Editing a nanobody against the tRNA methyltransferase TrmO

The site is a stretch of strands and loops where isoleucines and a tyrosine lie among lysines, arginines and acidic residues. A binder has to cover the nonpolar parts without leaving nearby charges cut off from both water and a partner. The target is TrmO, the tRNA (N6-threonylcarbamoyladenosine(37)-N6)-methyltransferase, from a TACK group archaeon. Every structure and binding outcome here comes from computation, not experiment.

Target sequence: MSGVYEIRIKPIGVVRRKEVATYSLDILRMKEAYIEIFKDYRDAMYRIEDNKLLWILWYSHLAEHPKNFIIYPRGDKRRGKKGIFSTRSPSRPNNIMLSLVKLIKRIDNILIVKGIDAYDGSPVIDIKPYSNDLDNPEKVMNL

Starting nanobody: EVQLVESGGGLVQAGGSLRLSCVASGINVSDHYMAWYRQPPGNERDWVATIIDDLLFYADSVKGRFTVSRDNAKNTLYLQMNSLEPEDTATYYCWDVDNDIWGQGTLVTVSS

Here is the predicted structure of the unmutated complex.
Amino acid sequence: MSGVYEIRIKPIGVVRRKEVATYSLDILRMKEAYIEIFKDYRDAMYRIEDNKLLWILWYSHLAEHPKNFIIYPRGDKRRGKKGIFSTRSPSRPNNIMLSLVKLIKRIDNILIVKGIDAYDGSPVIDIKPYSNDLDNPEKVMNL
Amino acid sequence: EVQLVESGGGLVQAGGSLRLSCVASGINVSDHYMAWYRQPPGNERDWVATIIDDLLFYADSVKGRFTVSRDNAKNTLYLQMNSLEPEDTATYYCWDVDNDIWGQGTLVTVSS
């Protein structure tokens, strides 16, 4: 850990969708998106369709780099300012985004999902199943 | 009630072209996830191509040679196959992914 300056991450796939970048993020989350996994990672998809819910880690490659780490959430001055880590803003130090998605269907290396607001072409970094043991808010609050 | 009928297969020499059709009834091809698969002799079915709205997805083995398309007015899915190779010899199927229904298939034989 000491002396580590940079961490290298490679995409495992890409988000594909028909909606253009001018759609609102709320609309994008309600629409289907297609996660195309690169062939080198196809074995990692073995039995992925057994999962109803997946966490998708993706890179917000079109987001502007933040100039300040204190912002108005969603640009709404009525909410007051927050530090960027208390927001889900795509403009953040490392542009890593997290979406919980419903897995609708799988066609070979393509996952059809709902719940992601990434634009077409967004790199996918990692996929994890939702785990009730690890992710259930009620269990976490009772630690 | 849902039927998928593939046609357009046949014998073709290597380097040739064929256009396959999948005519659907009982569904609208625009409302379902549709895919082309193929089954080489003695092997399992392999995915070939998928069209979802304007998005096109291809297996690596056919990229640049095959094109999937759709004509919604004719309720038909197409597979244009160019630069055919003997390894493309297979029975080609269209698949209605939503209903898990396959057509009967059309045989493509590519001779050297």

Numbering runs sequentially along each chain, not by an antibody scheme. Each step makes one edit to the working design, the best binder so far, which is initially the starting nanobody.

Step 1. Should the binder carry V97E, its predicted affinity will fall. Val97, in CDR3, lies against the target's Lys105 and Ile107. Glutamate keeps touching Lys105 and forms a salt bridge with it, as does the binder's Asp98, but the Ile107 contact disappears. Exposed ion pairs, which compete with water, apparently do not repay the lost nonpolar contact. Val97 stays.

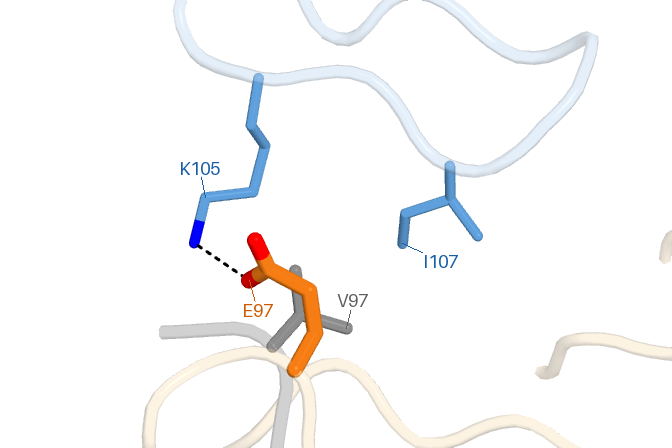
V97E beside target Lys105 and Ile107, with the old side chain gray, the new one orange and target residues blue. Dashes in these pictures mark polar contacts in a single prediction; some don't hold up in repeat predictions, and the text doesn't count them.

Step 2. I'd call F57M a heavy loser for predicted binding. Phe57, in CDR2, spreads across the target's Arg16, Tyr34, Glu36 and Ile110, whereas the methionine variant has no reliable placement on the target. Methionine is hydrophobic too, but a flexible chain probably cannot stand in for a broad, rigid ring. The edit is dropped.

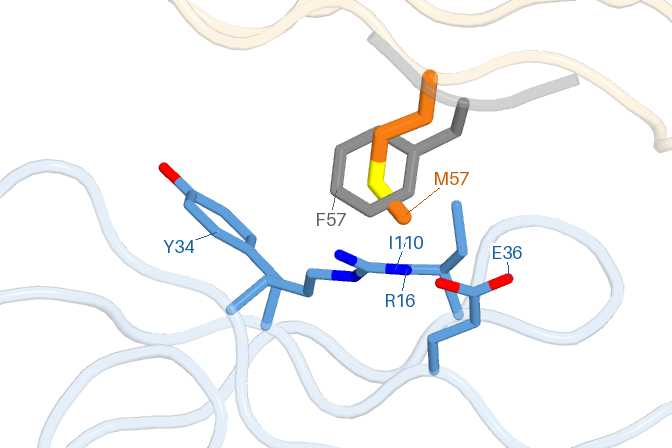
F57M with target Arg16, Tyr34, Glu36 and Ile110.

Step 3. The modelled grip of the Y33H variant neither tightens nor loosens appreciably. Tyr33, in CDR1, hydrogen-bonds to the target's Glu32 and rests against that residue, Ile107 and Ile112. Histidine keeps the hydrogen bond and the Ile112 contact while giving up the rest. A smaller ring with a polar group seems adequate in this pose, but with no gain the working design keeps tyrosine.

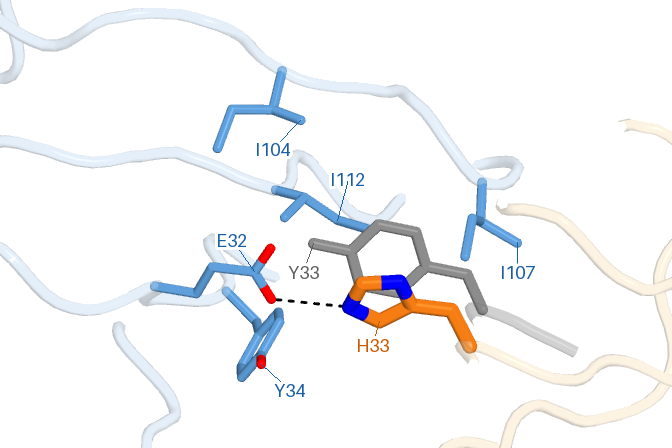
Y33H among target Glu32, Tyr34, Ile104, Ile107 and Ile112.

Step 4. It would seem that A35Q leaves predicted affinity higher. Ala35, in CDR1, only grazes the target's Ile107. The longer glutamine reaches a target loop, leaning on Asp108 and hydrogen-bonding to Asn109. The binder's framework engages differently too: Tyr37 gains hydrogen bonds to the target's Arg42 and Asp108, and Asp46 pairs with the target's Lys39. In exchange, binder Tyr33 loses its bond to Glu32, and binder Trp47 leaves Asp108 and Ile110. The benefit plausibly comes from this whole polar network. A35Q enters the working design, whose contacts are now the baseline.

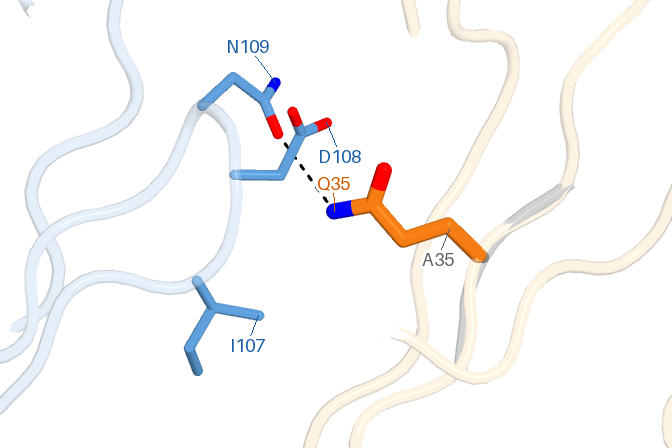
A35Q near target Ile107, Asp108 and Asn109, with the old binder laid onto the new pose.

Step 5. Should the binder carry Y33F, its computed affinity will fall sharply. The binder's Tyr33 now sits against the target's Lys105, Ile107 and Ile112, and with phenylalanine no dependable complex emerges. Only a hydroxyl is removed, and it has no hydrogen bond to the target in the working design, so the contacts do not explain the loss. Tyr33 remains.

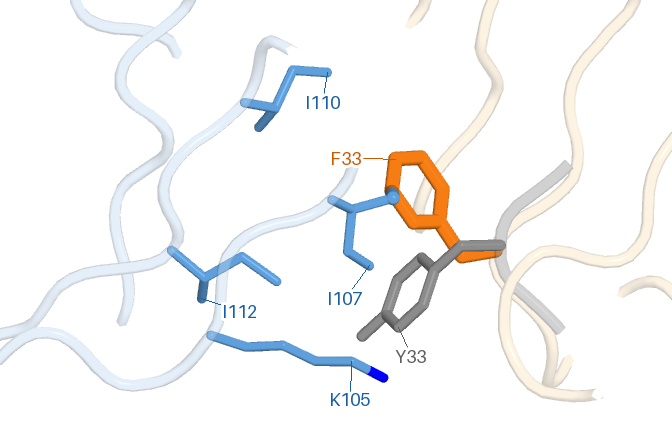
Y33F with target Lys105, Ile107, Ile110 and Ile112.

Step 6. I'd call L55E a major loser for modelled binding. Leu55, in CDR2, nestles against the target's Arg17, Lys18 and Tyr34. An acid might look suited to those basic residues, yet the variant finds no convincing binding position. Leucine probably uses their hydrocarbon stems and the tyrosine ring, surfaces that a carboxylate covers poorly. The edit is discarded.

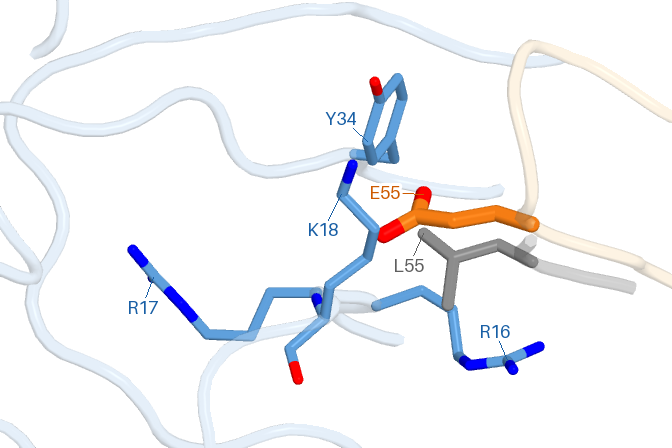
L55E laid onto the earlier pose, by target Arg16, Arg17, Lys18 and Tyr34.

Step 7. The predicted grip of the T50P variant loosens greatly. Thr50, in CDR2, touches the target's Ile110, while the proline variant cannot be placed with confidence. Proline lacks a backbone NH and restricts the chain's angles, so it may distort the strand that presents the other CDR2 side chains. Thr50 is retained.

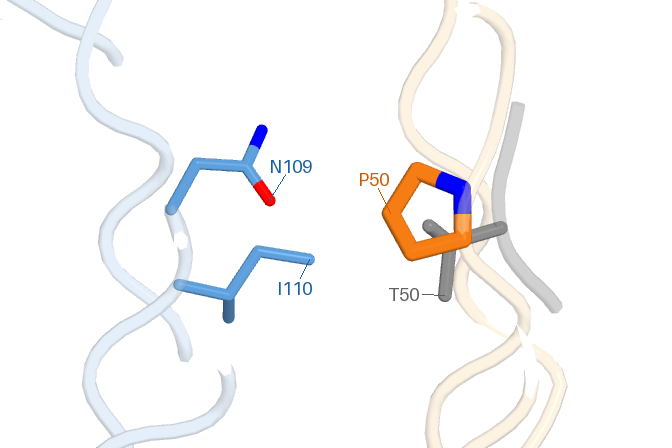
T50P laid onto the earlier pose, next to target Asn109 and Ile110.

Step 8. It would seem that F57V leaves computed affinity much lower. The binder's Phe57 still spans the target's Arg16, Tyr34, Glu36 and Ile110, and valine yields no trustworthy pose. It is presumably too short to bridge these strands. As with methionine, hydrophobicity alone appears insufficient, and the edit is set aside.

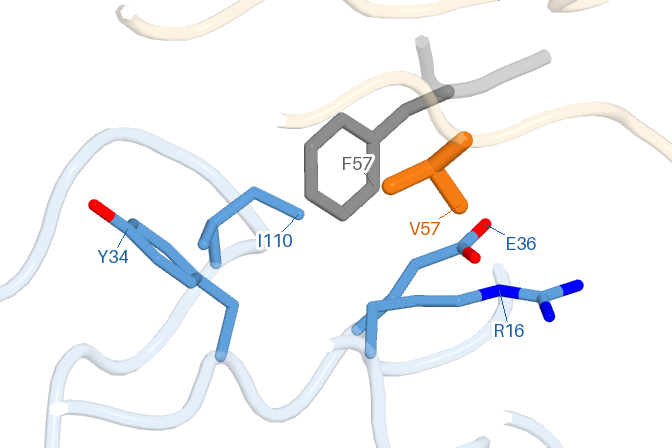
F57V facing target Arg16, Tyr34, Glu36 and Ile110.

Step 9. Should the binder carry I52L, its predicted affinity will drop steeply. Ile52, in CDR2, fits against the target's Tyr34 and Ile110; with leucine the binder's position becomes uncertain. The side chains are isomers, which points to shape. Branching next to the backbone may suit both this nonpolar patch and the binder's own strand. Isoleucine stays.

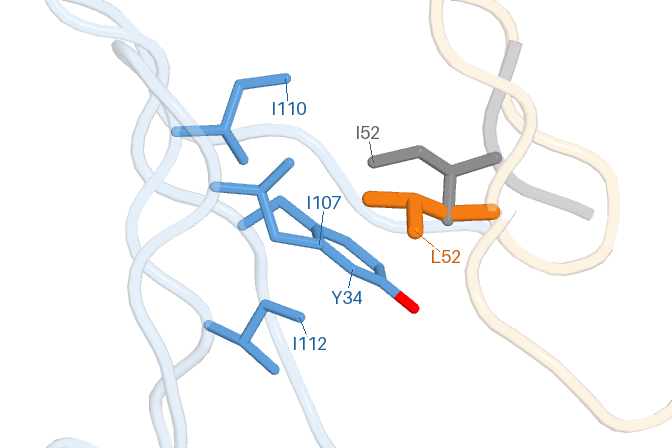
I52L near target Tyr34, Ile107, Ile110 and Ile112.

Step 10. I'd call F57E a clear loser, by a wide margin, for predicted binding. It replaces the binder's ring over target Arg16, Tyr34, Glu36 and Ile110, and no credible complex results. Glutamate could in principle pair with Arg16, but it would also bring negative charge toward Glu36 and remove the ring's nonpolar cover. The working design is unchanged.

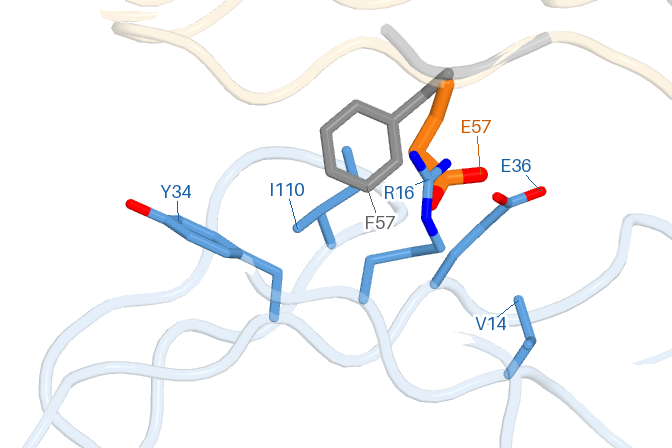
F57E laid onto the earlier pose, with target Val14, Arg16, Tyr34, Glu36 and Ile110.

Step 11. The computed grip of the W95H variant loosens. Trp95, at the base of CDR3, leans on the target's Asp108, whereas histidine makes no lasting contact. The binder's Gln35 trades its packing against Asp108 for a hydrogen bond and loses Asn109, and binder Tyr37 loses the target's Arg42. The large indole may brace the neighboring polar network. Trp95 is kept.

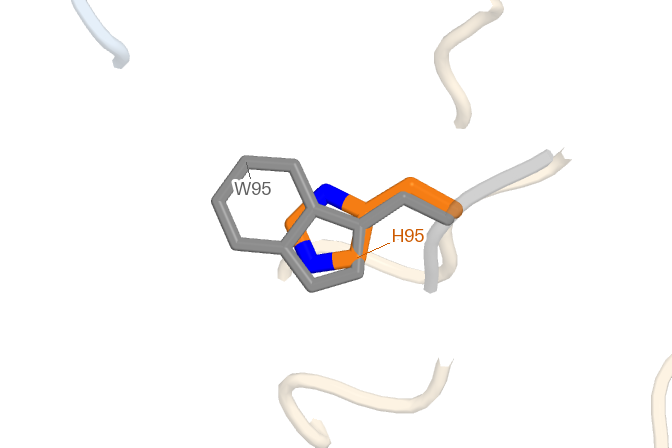
W95H, with the old binder laid onto the new pose and no target residue close enough to draw.

Step 12. It would seem that V97T leaves modelled affinity far lower. Threonine has nearly the shape of the binder's valine and still touches the target's Ile107. However, binder Gln35 loses its packing on target Asp108 and its bond to Asn109, and binder Tyr37 lets go of target Arg42. A hydroxyl beside Ile107 may unsettle the fit enough to disturb those contacts. The edit is rejected.

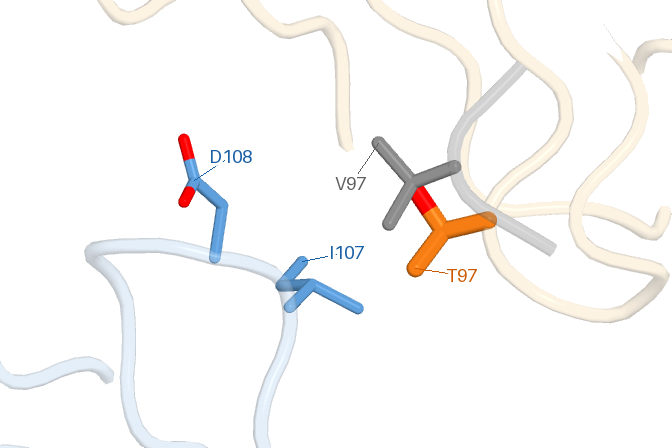
V97T beside target Ile107 and Asp108.

Step 13. Should the binder carry F57H, its expected affinity will fall a long way. Histidine offers a flat ring where the binder's phenylalanine meets target Arg16, Tyr34, Glu36 and Ile110, but the variant has no well-defined pose. Its ring is smaller and more polar. Taken with methionine, valine and glutamate, this suggests that size, flatness and nonpolar character matter together. Phe57 stays.

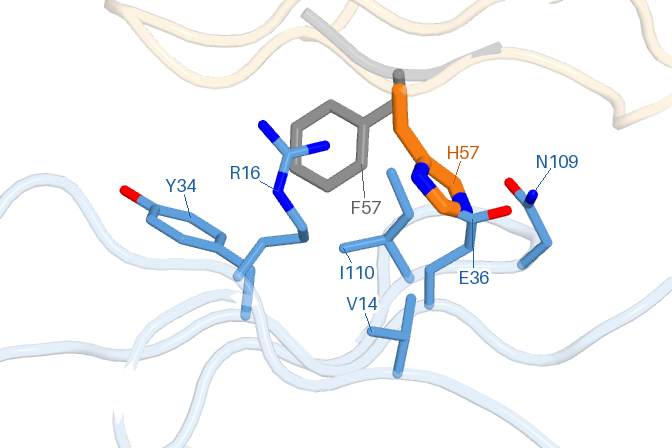
F57H laid onto the earlier pose, with target Val14, Arg16, Tyr34, Glu36, Asn109 and Ile110.

Step 14. I'd call Y33K a severe loser for computed binding. The binder's tyrosine covers target Lys105, Ile107 and Ile112, and the lysine variant does not settle reliably anywhere. It removes the ring and would put positive charge near Lys105. A ring bearing a polar group would fit all the results at this position, although histidine was tested only before A35Q. Tyrosine is retained.

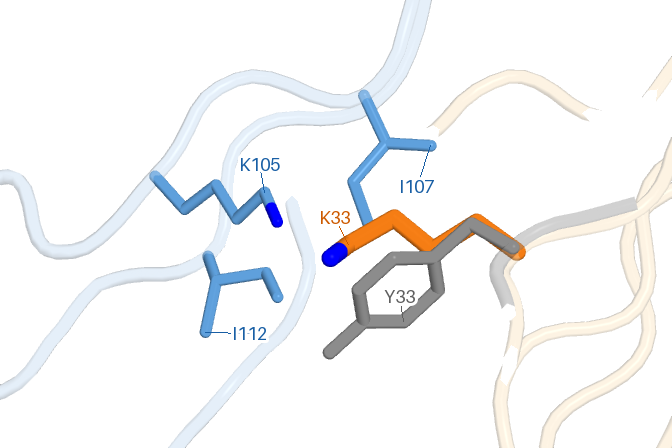
Y33K laid onto the earlier pose, near target Lys105, Ile107 and Ile112.

Step 15. The predicted grip of the D98W variant loosens drastically. In the working design, Asp98 of CDR3 forms a salt bridge with the target's Lys105. Tryptophan cannot make that pair, and no secure pose is found. Lost charge, added bulk or a reshaped loop could each be responsible. Asp98 remains.

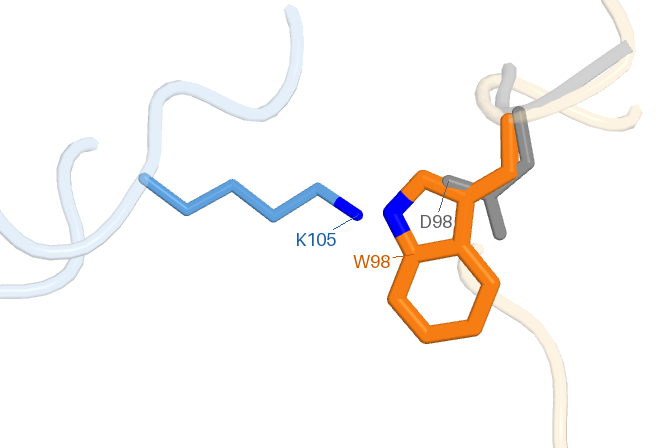
D98W laid onto the earlier pose, beside target Lys105.

Step 16. It would seem that V97S leaves predicted affinity greatly reduced. Serine gives up the binder valine's contact with target Ile107 and makes a backbone hydrogen bond with target Lys105. Binder Tyr33 moves off Ile107 to touch and hydrogen-bond target Glu32 again, while binder Gln35 leaves target Asp108 and Asn109 for Ile107. Like the glutamate and threonine results, this suggests that position 97 needs a nonpolar side chain. Valine stays.

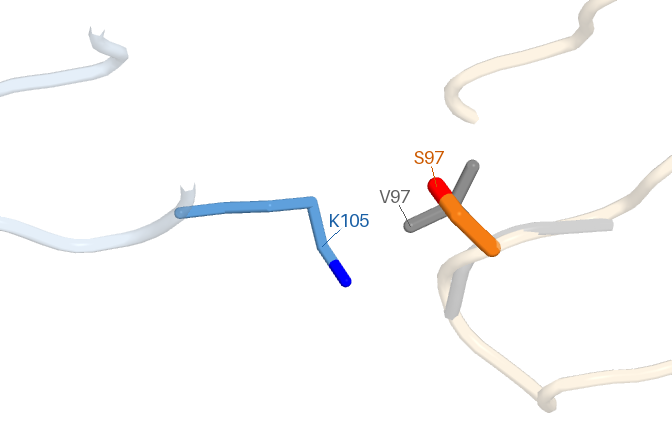
V97S near target Lys105, with the old binder laid onto the new pose.

Step 17. Should the binder carry L55F, its modelled affinity will fall substantially. The binder's Leu55 lies against target Arg17, Lys18 and Tyr34, and phenylalanine leaves the complex unresolved. The ring is nonpolar but may be too bulky or rigid for this spot. Together with L55E, it points to a medium-sized aliphatic side chain. The edit is not adopted.

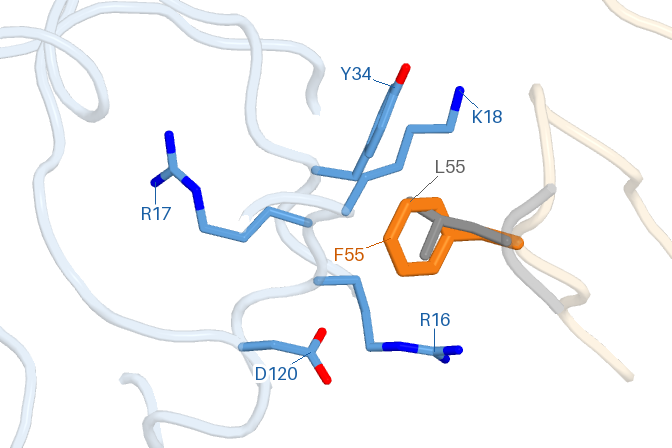
L55F among target Arg16, Arg17, Lys18, Tyr34 and Asp120.

Step 18. I'd call Y58R a winner for predicted binding. At this CDR2 position, tyrosine and arginine alike only brush the target's Glu36. Binder Gln35 switches from leaning on target Asp108 to hydrogen-bonding it, while binder Thr50 loses target Ile110 and binder Phe57 loses Glu36. Longer-range attraction to Glu36 is conceivable, but no salt bridge appears, and the contacts do not really explain the gain. Y58R joins the working design.

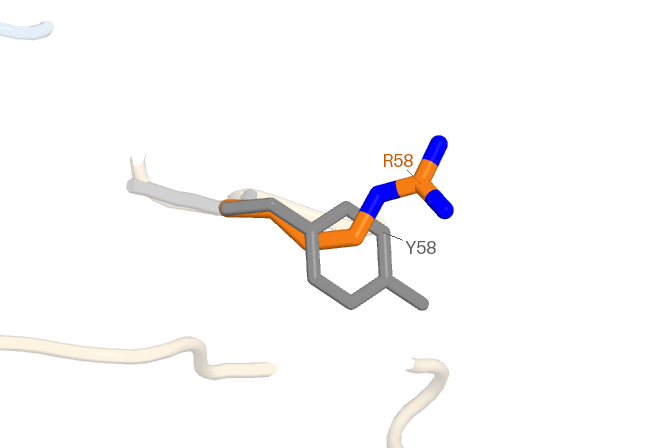
Y58R, with no target residue close enough to draw.

The best design overall carries A35Q and Y58R. Its predicted binding is far better than that of the starting nanobody, and its modelled interface is moderately confident.

Final nanobody: EVQLVESGGGLVQAGGSLRLSCVASGINVSDHYMQWYRQPPGNERDWVATIIDDLLFRADSVKGRFTVSRDNAKNTLYLQMNSLEPEDTATYYCWDVDNDIWGQGTLVTVSS

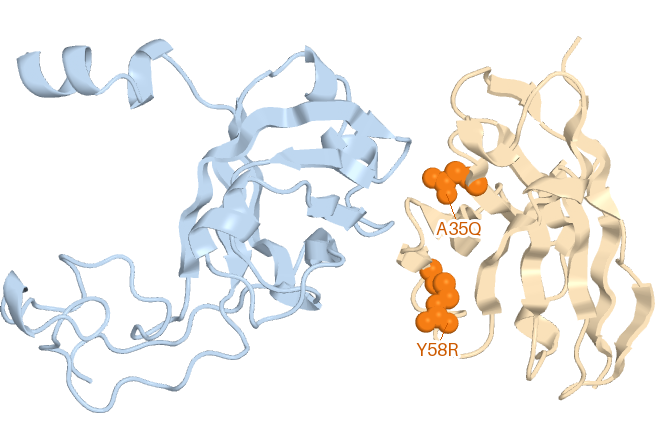
The whole final complex, with the target pale blue, the binder pale orange and side chains that differ from the start as orange spheres.

For this target, the predictions favor closely fitted hydrophobic contacts bordered by polar ones. In the binder's CDR2, they favor a large nonpolar ring at 57 over target Arg16, Tyr34 and Ile110, a beta-branched isoleucine at 52 against Tyr34 and Ile110, and leucine at 55 against Arg16, Arg17 and Tyr34. Binder Asp53 pairs with target Lys18, and binder Leu56 makes a backbone hydrogen bond with Arg16, though neither position is tested. Around target Ile107, the preference is for binder Tyr33, which also covers Lys105, and a small nonpolar Val97.

The target's Asp108 and Asn109 appear to want hydrogen-bonding partners. Binder Gln35 bonds to both, binder Tyr37 links Asp108 and target Arg42, and the bulky binder Trp95 rests against Asp108. Binder Asp46 adds a salt bridge to target Lys39. Arginine is favored at binder position 58 for unclear reasons, and aspartate over tryptophan at 98, although its bridge to Lys105 is absent from the final model.

The predictions argue against proline at binder position 50, polar side chains at 97, and swapping a hydrophobic contact for an acid merely because a lysine or arginine is near. They also warn against trusting a substitution because it looks conservative: Y33F, I52L and V97T each cost a great deal of predicted affinity.